Editing an antibody Fv against a bacterial cold-shock protein

Target, bacterial cold-shock protein: MPTGTVKWFDHAKGYGFIHPDDGSADLFAHFSSIVETTDARPLARDDHVQYEVGPGKKGPQANTISVIG

Starting Fv, numbered sequentially along each chain: VH: EVQLVESGGGLVQPGGSLRLSCAASGFTVRYNYMHWVRQAPGKGLEWVGWINANGGGMDYADSVKGRFTISADTSKNTAYLQMNSLRAEDTAVYYCARGYKRYFYWGQGTLVTVSS VL: DIQMTQSPSSLSASVGDRVTITCRASQDIEDFLAWYQQKPGKAPKLLIYSASILKSGVPSRFSGSGSGTDFTLTISSLQPEDFATYYCQQLFELRTTFGQGTKVEIK

Predicted complex (target, then binder):
Amino acid sequence: MPTGTVKWFDHAKGYGFIHPDDGSADLFAHFSSIVETTDARPLARDDHVQYEVGPGKKGPQANTISVIG
Amino acid sequence: EVQLVESGGGLVQPGGSLRLSCAASGFTVRYNYMHWVRQAPGKGLEWVGWINANGGGMDYADSVKGRFTISADTSKNTAYLQMNSLRAEDTAVYYCARGYKRYFYWGQGTLVTVSS
Amino acid sequence: DIQMTQSPSSLSASVGDRVTITCRASQDIEDFLAWYQQKPGKAPKLLIYSASILKSGVPSRFSGSGSGTDFTLTISSLQPEDFATYYCQQLFELRTTFGQGTKVEIK
Repeated sequence: MPTGTVKWFDHAKGYGFIHPDDGSADLFAHFSSIVETTDARPLARDDHVQYEVGPGKKGPQANTISVIG
Repeated sequence: EVQLVESGGGLVQPGGSLRLSCAASGFTVRYNYMHWVRQAPGKGLEWVGWINANGGGMDYADSVKGRFTISADTSKNTAYLQMNSLRAEDTAVYYCARGYKRYFYWGQGTLVTVSS
Repeated sequence: DIQMTQSPSSLSASVGDRVTITCRASQDIEDFLAWYQQKPGKAPKLLIYSASILKSGVPSRFSGSGSGTDFTLTISSLQPEDFATYYCQQLFELRTTFGQGTKVEIK
């Protein structure tokens, strides 16, 4: 499972970017792709996250995003 | 099943106040973006604002900013819309909605009429 | 705010007609677009999400297309129950916005 760190997340707009741990290009992260759980919260800068990489209009984006630490 | 039930609508004079409630079931209000959307008679849908009670903040349409306040009571699984300094143009059916992935789940709405 | 401009504002059509409704966003919203049907006195009912994905239980005569700024809802063969008002919604930003609506009336 790919992992990375949230670069920034704009709470007003509901999107941001993730720095992949493997050094690949930053991934778009949209609020609709965050996994809903009883402990779920909006992403914040420096959150460590796990995700799947999926297709996007301007290249790969992060899907099924969950905070891991 | 997801259900949202709005209440508290009614007739109010200009300059008055009213609080709407949105009782939710089938999901947890705390962990979801809760929206209010209104529709004036014969008009289209107008987004009013949202809240995320788990640290996500809130936001409002410019037309209501400073007059309306969205809040949530997570222990009652209920969102609220406090409307102050009401104007005739605030007359509308007010919908509560759950923002879910790529679309909204909607309540059935409650009518607010602002008239002398 | 992202502005959604819907056209036409109204149209008259007969049962069996092909109906096309368009929605234009003021900026690129990728595929974060939903289409709703609304009948008088009722809440909006979801038809299409992610620009082109048909909601479960919605008849296959409804379809959506487009990405970026230009989107289309098509009803391939209009049925009596399809006379309603249709709205597009952008969900690219949390400050969601709607088109002004398209009223589809019987001719």

All structures and binding effects here were evaluated computationally, and none was measured.

1. Q: What does VL L94Q do in CDR-L3? A: It is strongly disfavored by the calculation. Leu94 packs against target Lys13, Gly14 and Phe31, and its backbone hydrogen-bonds to that of Lys13. With glutamine, the complex cannot be placed reliably. A polar amide probably suits this aromatic-lined patch poorly.

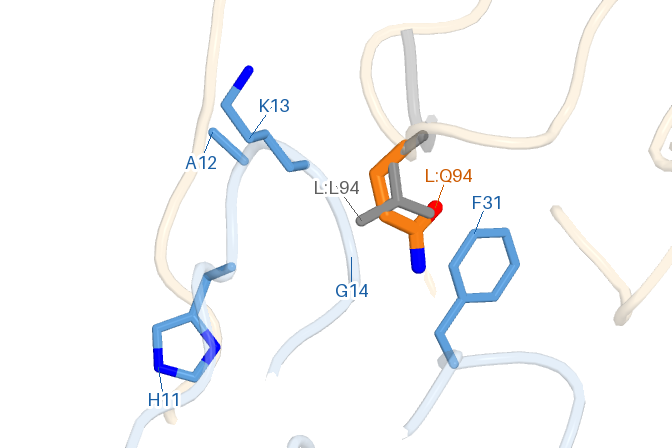
VL L94Q near target Lys13, Gly14 and Phe31, with the old side chain gray, the new one orange and target residues blue. Here and below, any dashes link polar atoms that lie close in one sampled model; the text goes by what most predictions agree on, which may be fewer bonds.

2. Q: How does VH K101Y fare in CDR-H3? A: The variant is predicted to bind worse. Lys101 only grazes target Phe31 and Ser32, yet tyrosine leaves the binding geometry uncertain. Such faint contacts do not explain the loss.

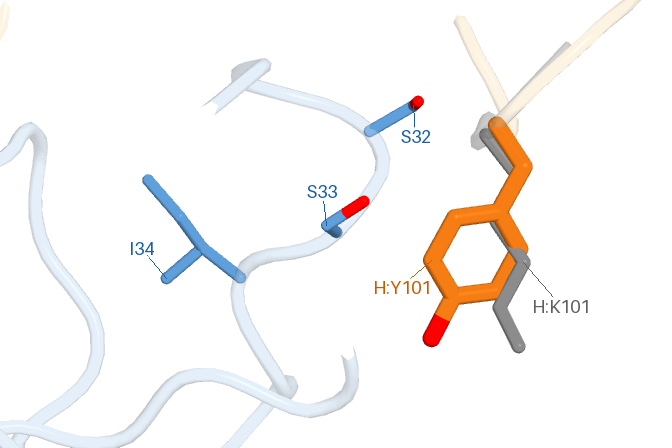
VH K101Y beside target Ser32, Ser33 and Ile34.

3. Q: What happens with VH Y31S in CDR-H1? A: The calculation favors it, and it enters the parent sequence. Tyr31 rests on target Thr38 and hydrogen-bonds to its backbone. Serine bonds to the Thr37 backbone instead and packs against Thr38 and Ala40. Nearby, VH Arg30 gains a salt bridge to target Asp39, VH Asn54 bonds to the Asp39 backbone, and VH Tyr33 meets target Phe31. The smaller side chain seems to let the binder settle closer to this target loop.

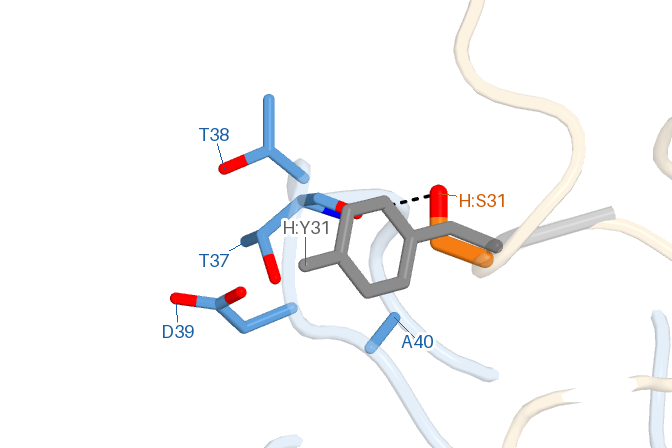
VH Y31S with target Thr37, Thr38, Asp39 and Ala40.

4. Q: What about VH Y33N, also in CDR-H1? A: Predicted binding is far worse. Tyr33 packs against target Phe31, which the shorter asparagine hardly reaches. The loss of contact between aromatic side chains is the likely cost.

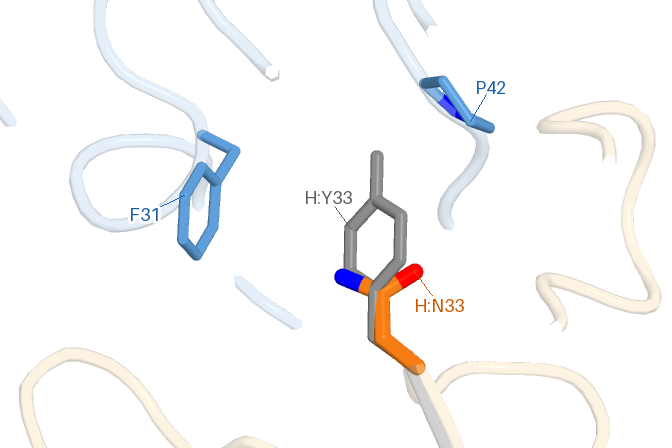
VH Y33N near target Phe31 and Pro42.

5. Q: What is the effect of VH N54W in CDR-H2? A: The calculation disfavors it heavily. Asn54 hydrogen-bonds to the backbone of target Asp39 and Ala40 and leans on Arg41. Tryptophan lies against Arg41 and Pro42 but makes neither bond. VH Ser31 also loses its bond to target Thr37, and VH Tyr33 its packing on target Phe31. Extra surface apparently cannot replace an amide that pairs with exposed backbone.

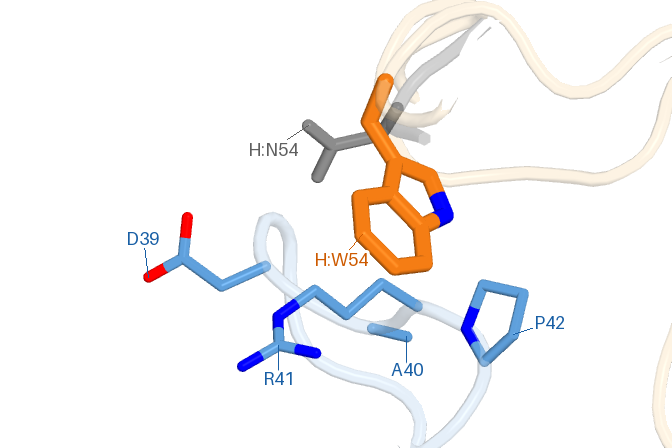
VH N54W beside target Asp39, Ala40, Arg41 and Pro42.

6. Q: How does VL F32S in CDR-L1 compare? A: It is predicted to bind much worse. Phe32 packs against Phe28 and His30 on the target's strands, while serine makes no lasting contact. The backbone hydrogen bond from VL Leu91 to His30 goes too. VH Arg102 gains packing on target Ser32, apparently too little to compensate.

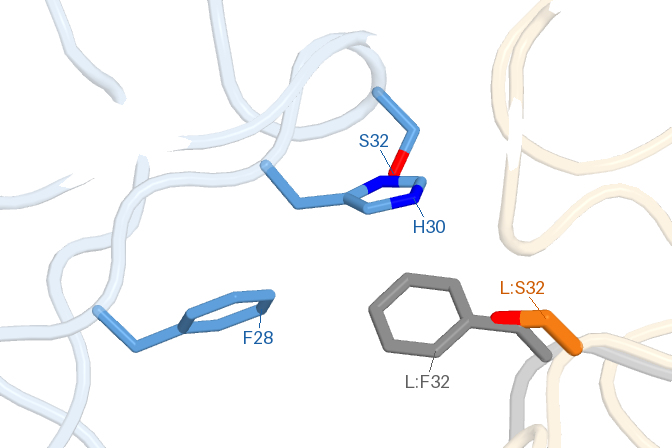
VL F32S with target Phe28, His30 and Ser32.

7. Q: What does VL L94D do? A: This edit is strongly disfavored by the calculation. Leucine's contacts with target Lys13, Gly14 and Phe31 give way to an unresolved binding mode. Although Lys13 offers an opposite charge, the site seems to need nonpolar packing, consistent with step 1.

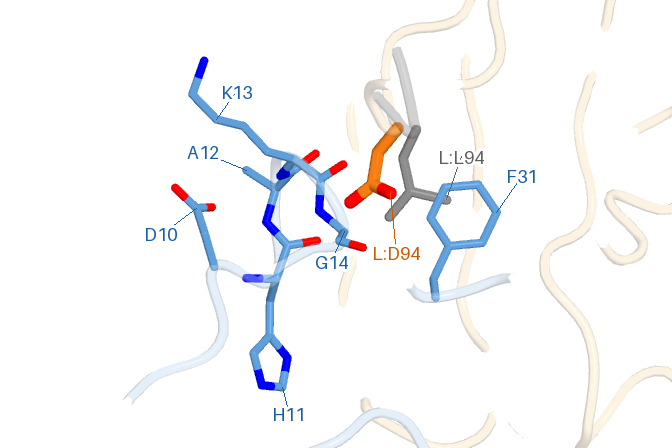
VL L94D, overlaid on the parent's pose, near target Lys13, Gly14 and Phe31.

8. Q: What if VH Y33R, VH N54F and VL L94D come together? A: The variant is predicted to bind far worse. The edits replace residues that pack on target Phe31, bond to the Asp39 and Ala40 backbone, and cover Lys13 and Gly14. No dependable complex emerges. L94D is already damaging alone, so the other two cannot be judged separately.

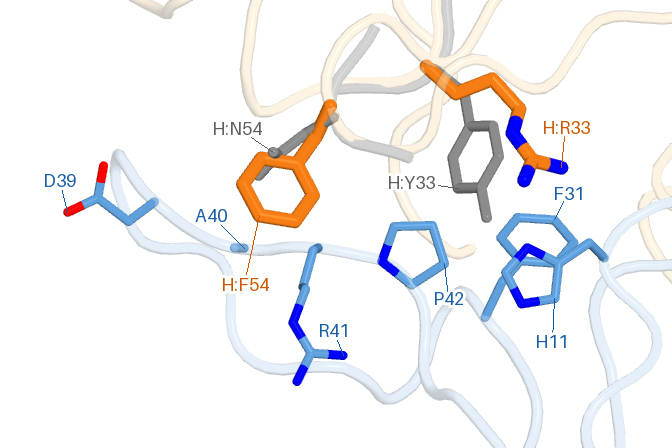
VH N54F and Y33R, overlaid on the parent's pose, near target Phe31 and Asp39 through Pro42.

9. Q: How does VH N52H fare in CDR-H2? A: It is favored by the calculation and joins the parent sequence. Both residues pack against target Pro42, while elsewhere VL Glu93 loses a salt bridge to target Lys13. A flat imidazole may fit the proline ring better, but the contacts alone do not account for the gain.

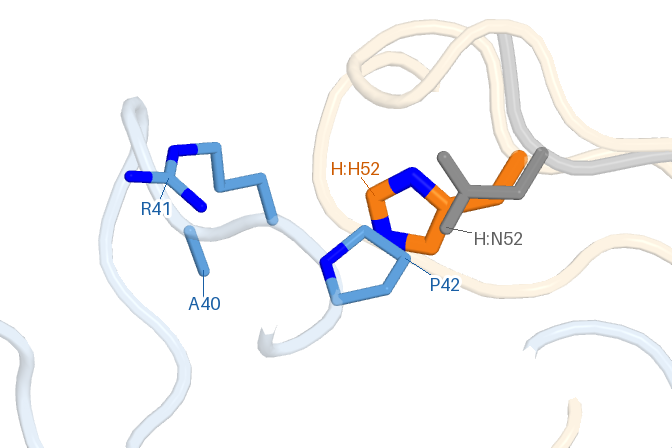
VH N52H beside target Ala40, Arg41 and Pro42.

10. Q: What follows from VH G55H, VH Y100Q and VL F32N? A: Predicted binding is about the same, so the parent sequence stays. Gly55 skims target Pro42, and histidine adds only a faint touch on His11. Gln100 keeps tyrosine's packing on target Glu36 and adds a hydrogen bond to the Phe31 backbone, while VH Lys101 gains a salt bridge to Glu36. VL Asn32 gives up the packing on target Phe28 and just brushes His30. Gains and losses may cancel, so the VL Phe32 ring does not look indispensable in every context.

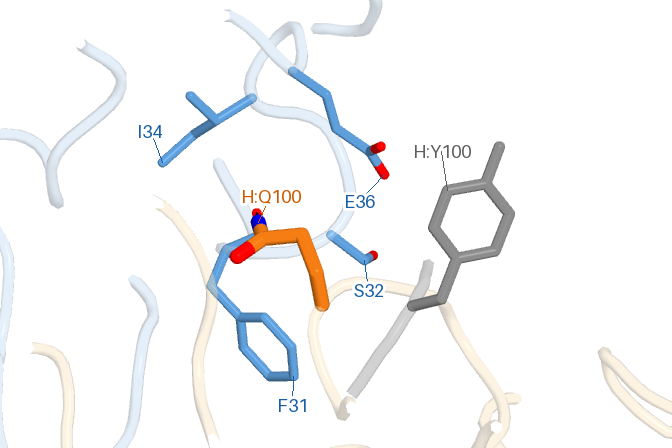
VH Y100Q with target Phe31, Ser32, Ile34 and Glu36.

11. Q: What about VH H52N, VH N54G and VL F32Y? A: Together they are strongly disfavored by the calculation. Asn52 still packs on target Pro42 but reverses step 9. Gly54 loses both hydrogen bonds to the target backbone and scarcely meets Arg41 and Pro42. VL Tyr32 keeps target His30 but loses Phe28, and VH Ser31 no longer packs on target Thr38. Any of the edits could contribute.

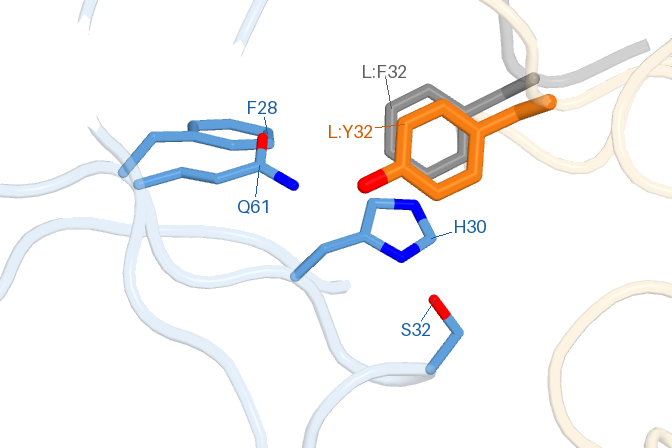
VL F32Y near target Phe28, His30, Ser32 and Gln61.

12. Q: What do VH N32S, G57L and G99A do together? A: The variant is predicted to bind better and becomes the parent sequence. In CDR-H2, Leu57 packs against target His11 and Pro42, where glycine has no stable contact. VH Ser32, like the asparagine before it, only grazes target Glu36, as does the new Ala99. VH Tyr33 gains packing on target Pro42, and VH His52 on Arg41. Fuller nonpolar cover around Pro42 is a plausible cause, though no edit is tested alone.

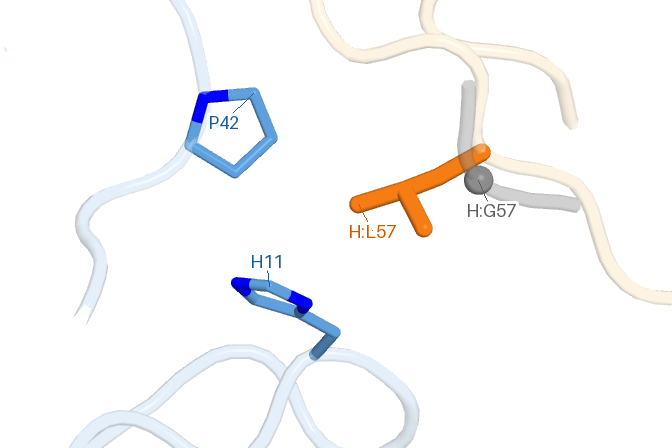
VH G57L with target His11 and Pro42.

13. Q: How do VH Y33N, VH Y100R and VL L94P compare? A: Predicted binding is much worse. Asn33 loses tyrosine's packing on target Phe31 and Pro42. Arg100 turns a faint contact with target Glu36 into a salt bridge. Pro94, which has no backbone NH, keeps target Gly14 and Phe31 but loses the bond and packing with Lys13. VL Phe32 also loses target Phe28, and VL Leu91 its bond to His30, although VH Lys101 and VL Phe92 gain packing on target Ser32 and His30, respectively. Given step 4, Y33N probably bears part of the cost.

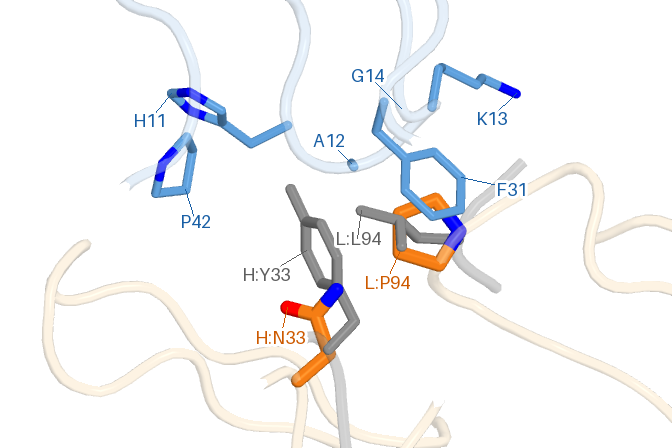
VL L94P and VH Y33N near target Lys13, Gly14, Phe31 and Pro42.

14. Q: What happens with VH R30L, VH N54Y and VL F32S? A: The calculation disfavors the combination. Leu30 gives up arginine's salt bridge to target Asp39 and its bond to the Thr38 backbone. Tyr54 packs on target Asp39 and Arg41 without asparagine's backbone bonds. VL Ser32 leaves target Phe28 and His30, and VL Leu91 loses its His30 bond. VH Arg102 now packs on His30 and hydrogen-bonds to it and to target Ser32, which may soften the loss.

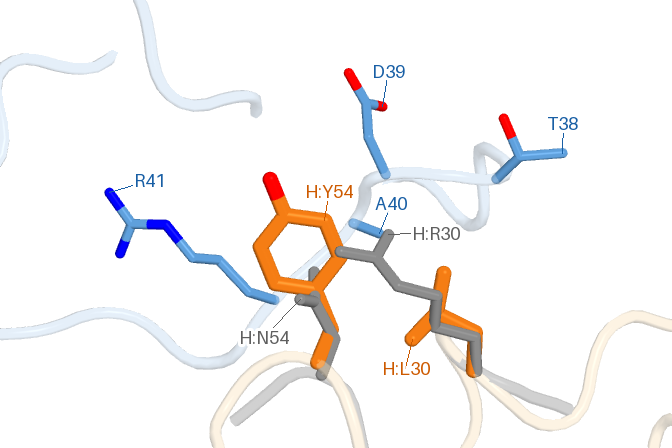
VH N54Y and R30L beside target Thr38, Asp39, Ala40 and Arg41.

15. Q: What does VH R30F do in CDR-H1? A: The calculation shows essentially no change, and the parent sequence stays. Phenylalanine barely reaches target Thr38 and loses arginine's hydrogen bond and salt bridge, while VH Ser31 gains packing on target Asp39. The salt bridge may be worth little, or the new packing may offset it.

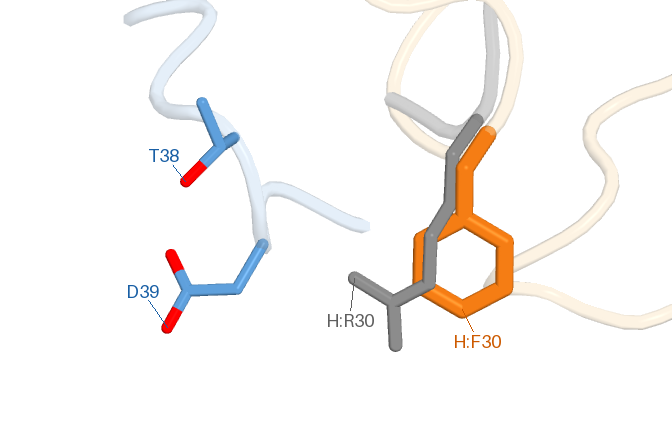
VH R30F near target Thr38 and Asp39.

The best design is the step 12 sequence, carrying VH Y31S, N32S, N52H, G57L and G99A. It is predicted to bind far better than the starting Fv, with a confidently modelled interface.

Final sequence: VH: EVQLVESGGGLVQPGGSLRLSCAASGFTVRSSYMHWVRQAPGKGLEWVGWIHANGGLMDYADSVKGRFTISADTSKNTAYLQMNSLRAEDTAVYYCARAYKRYFYWGQGTLVTVSS VL: DIQMTQSPSSLSASVGDRVTITCRASQDIEDFLAWYQQKPGKAPKLLIYSASILKSGVPSRFSGSGSGTDFTLTISSLQPEDFATYYCQQLFELRTTFGQGTKVEIK

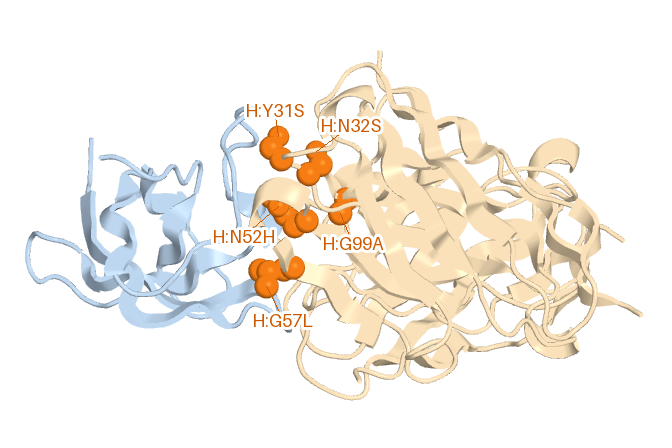
The final complex, with the target pale blue, the binder pale orange and side chains that differ from the start as orange spheres.

Q: What does this target want from a binder? A: Along the target loop from Thr37 to Ala40, the predictions favor small polar side chains that bond to backbone, namely VH Ser31 and Asn54. Around target Phe31, Pro42 and His11, they favor rings and nonpolar cover from VH Tyr33, His52 and Leu57, the last supported only in combination. On the light chain, they favor nonpolar Leu94 against target Lys13, Gly14 and Phe31, and generally Phe32 against target Phe28 and His30.

VL Leu91 and Phe92 bond to target His30 through their backbones, Phe92 covers target Tyr15 and Phe28, and VH Arg98 pairs with target Glu36, but these positions are untested. VH position 30 tolerates phenylalanine despite the lost salt bridge. The predictions argue against polar or charged residues at VL 94, serine at VL 32, asparagine at VH 33, a bulky ring at VH 54, and tyrosine at VH 31 or 101.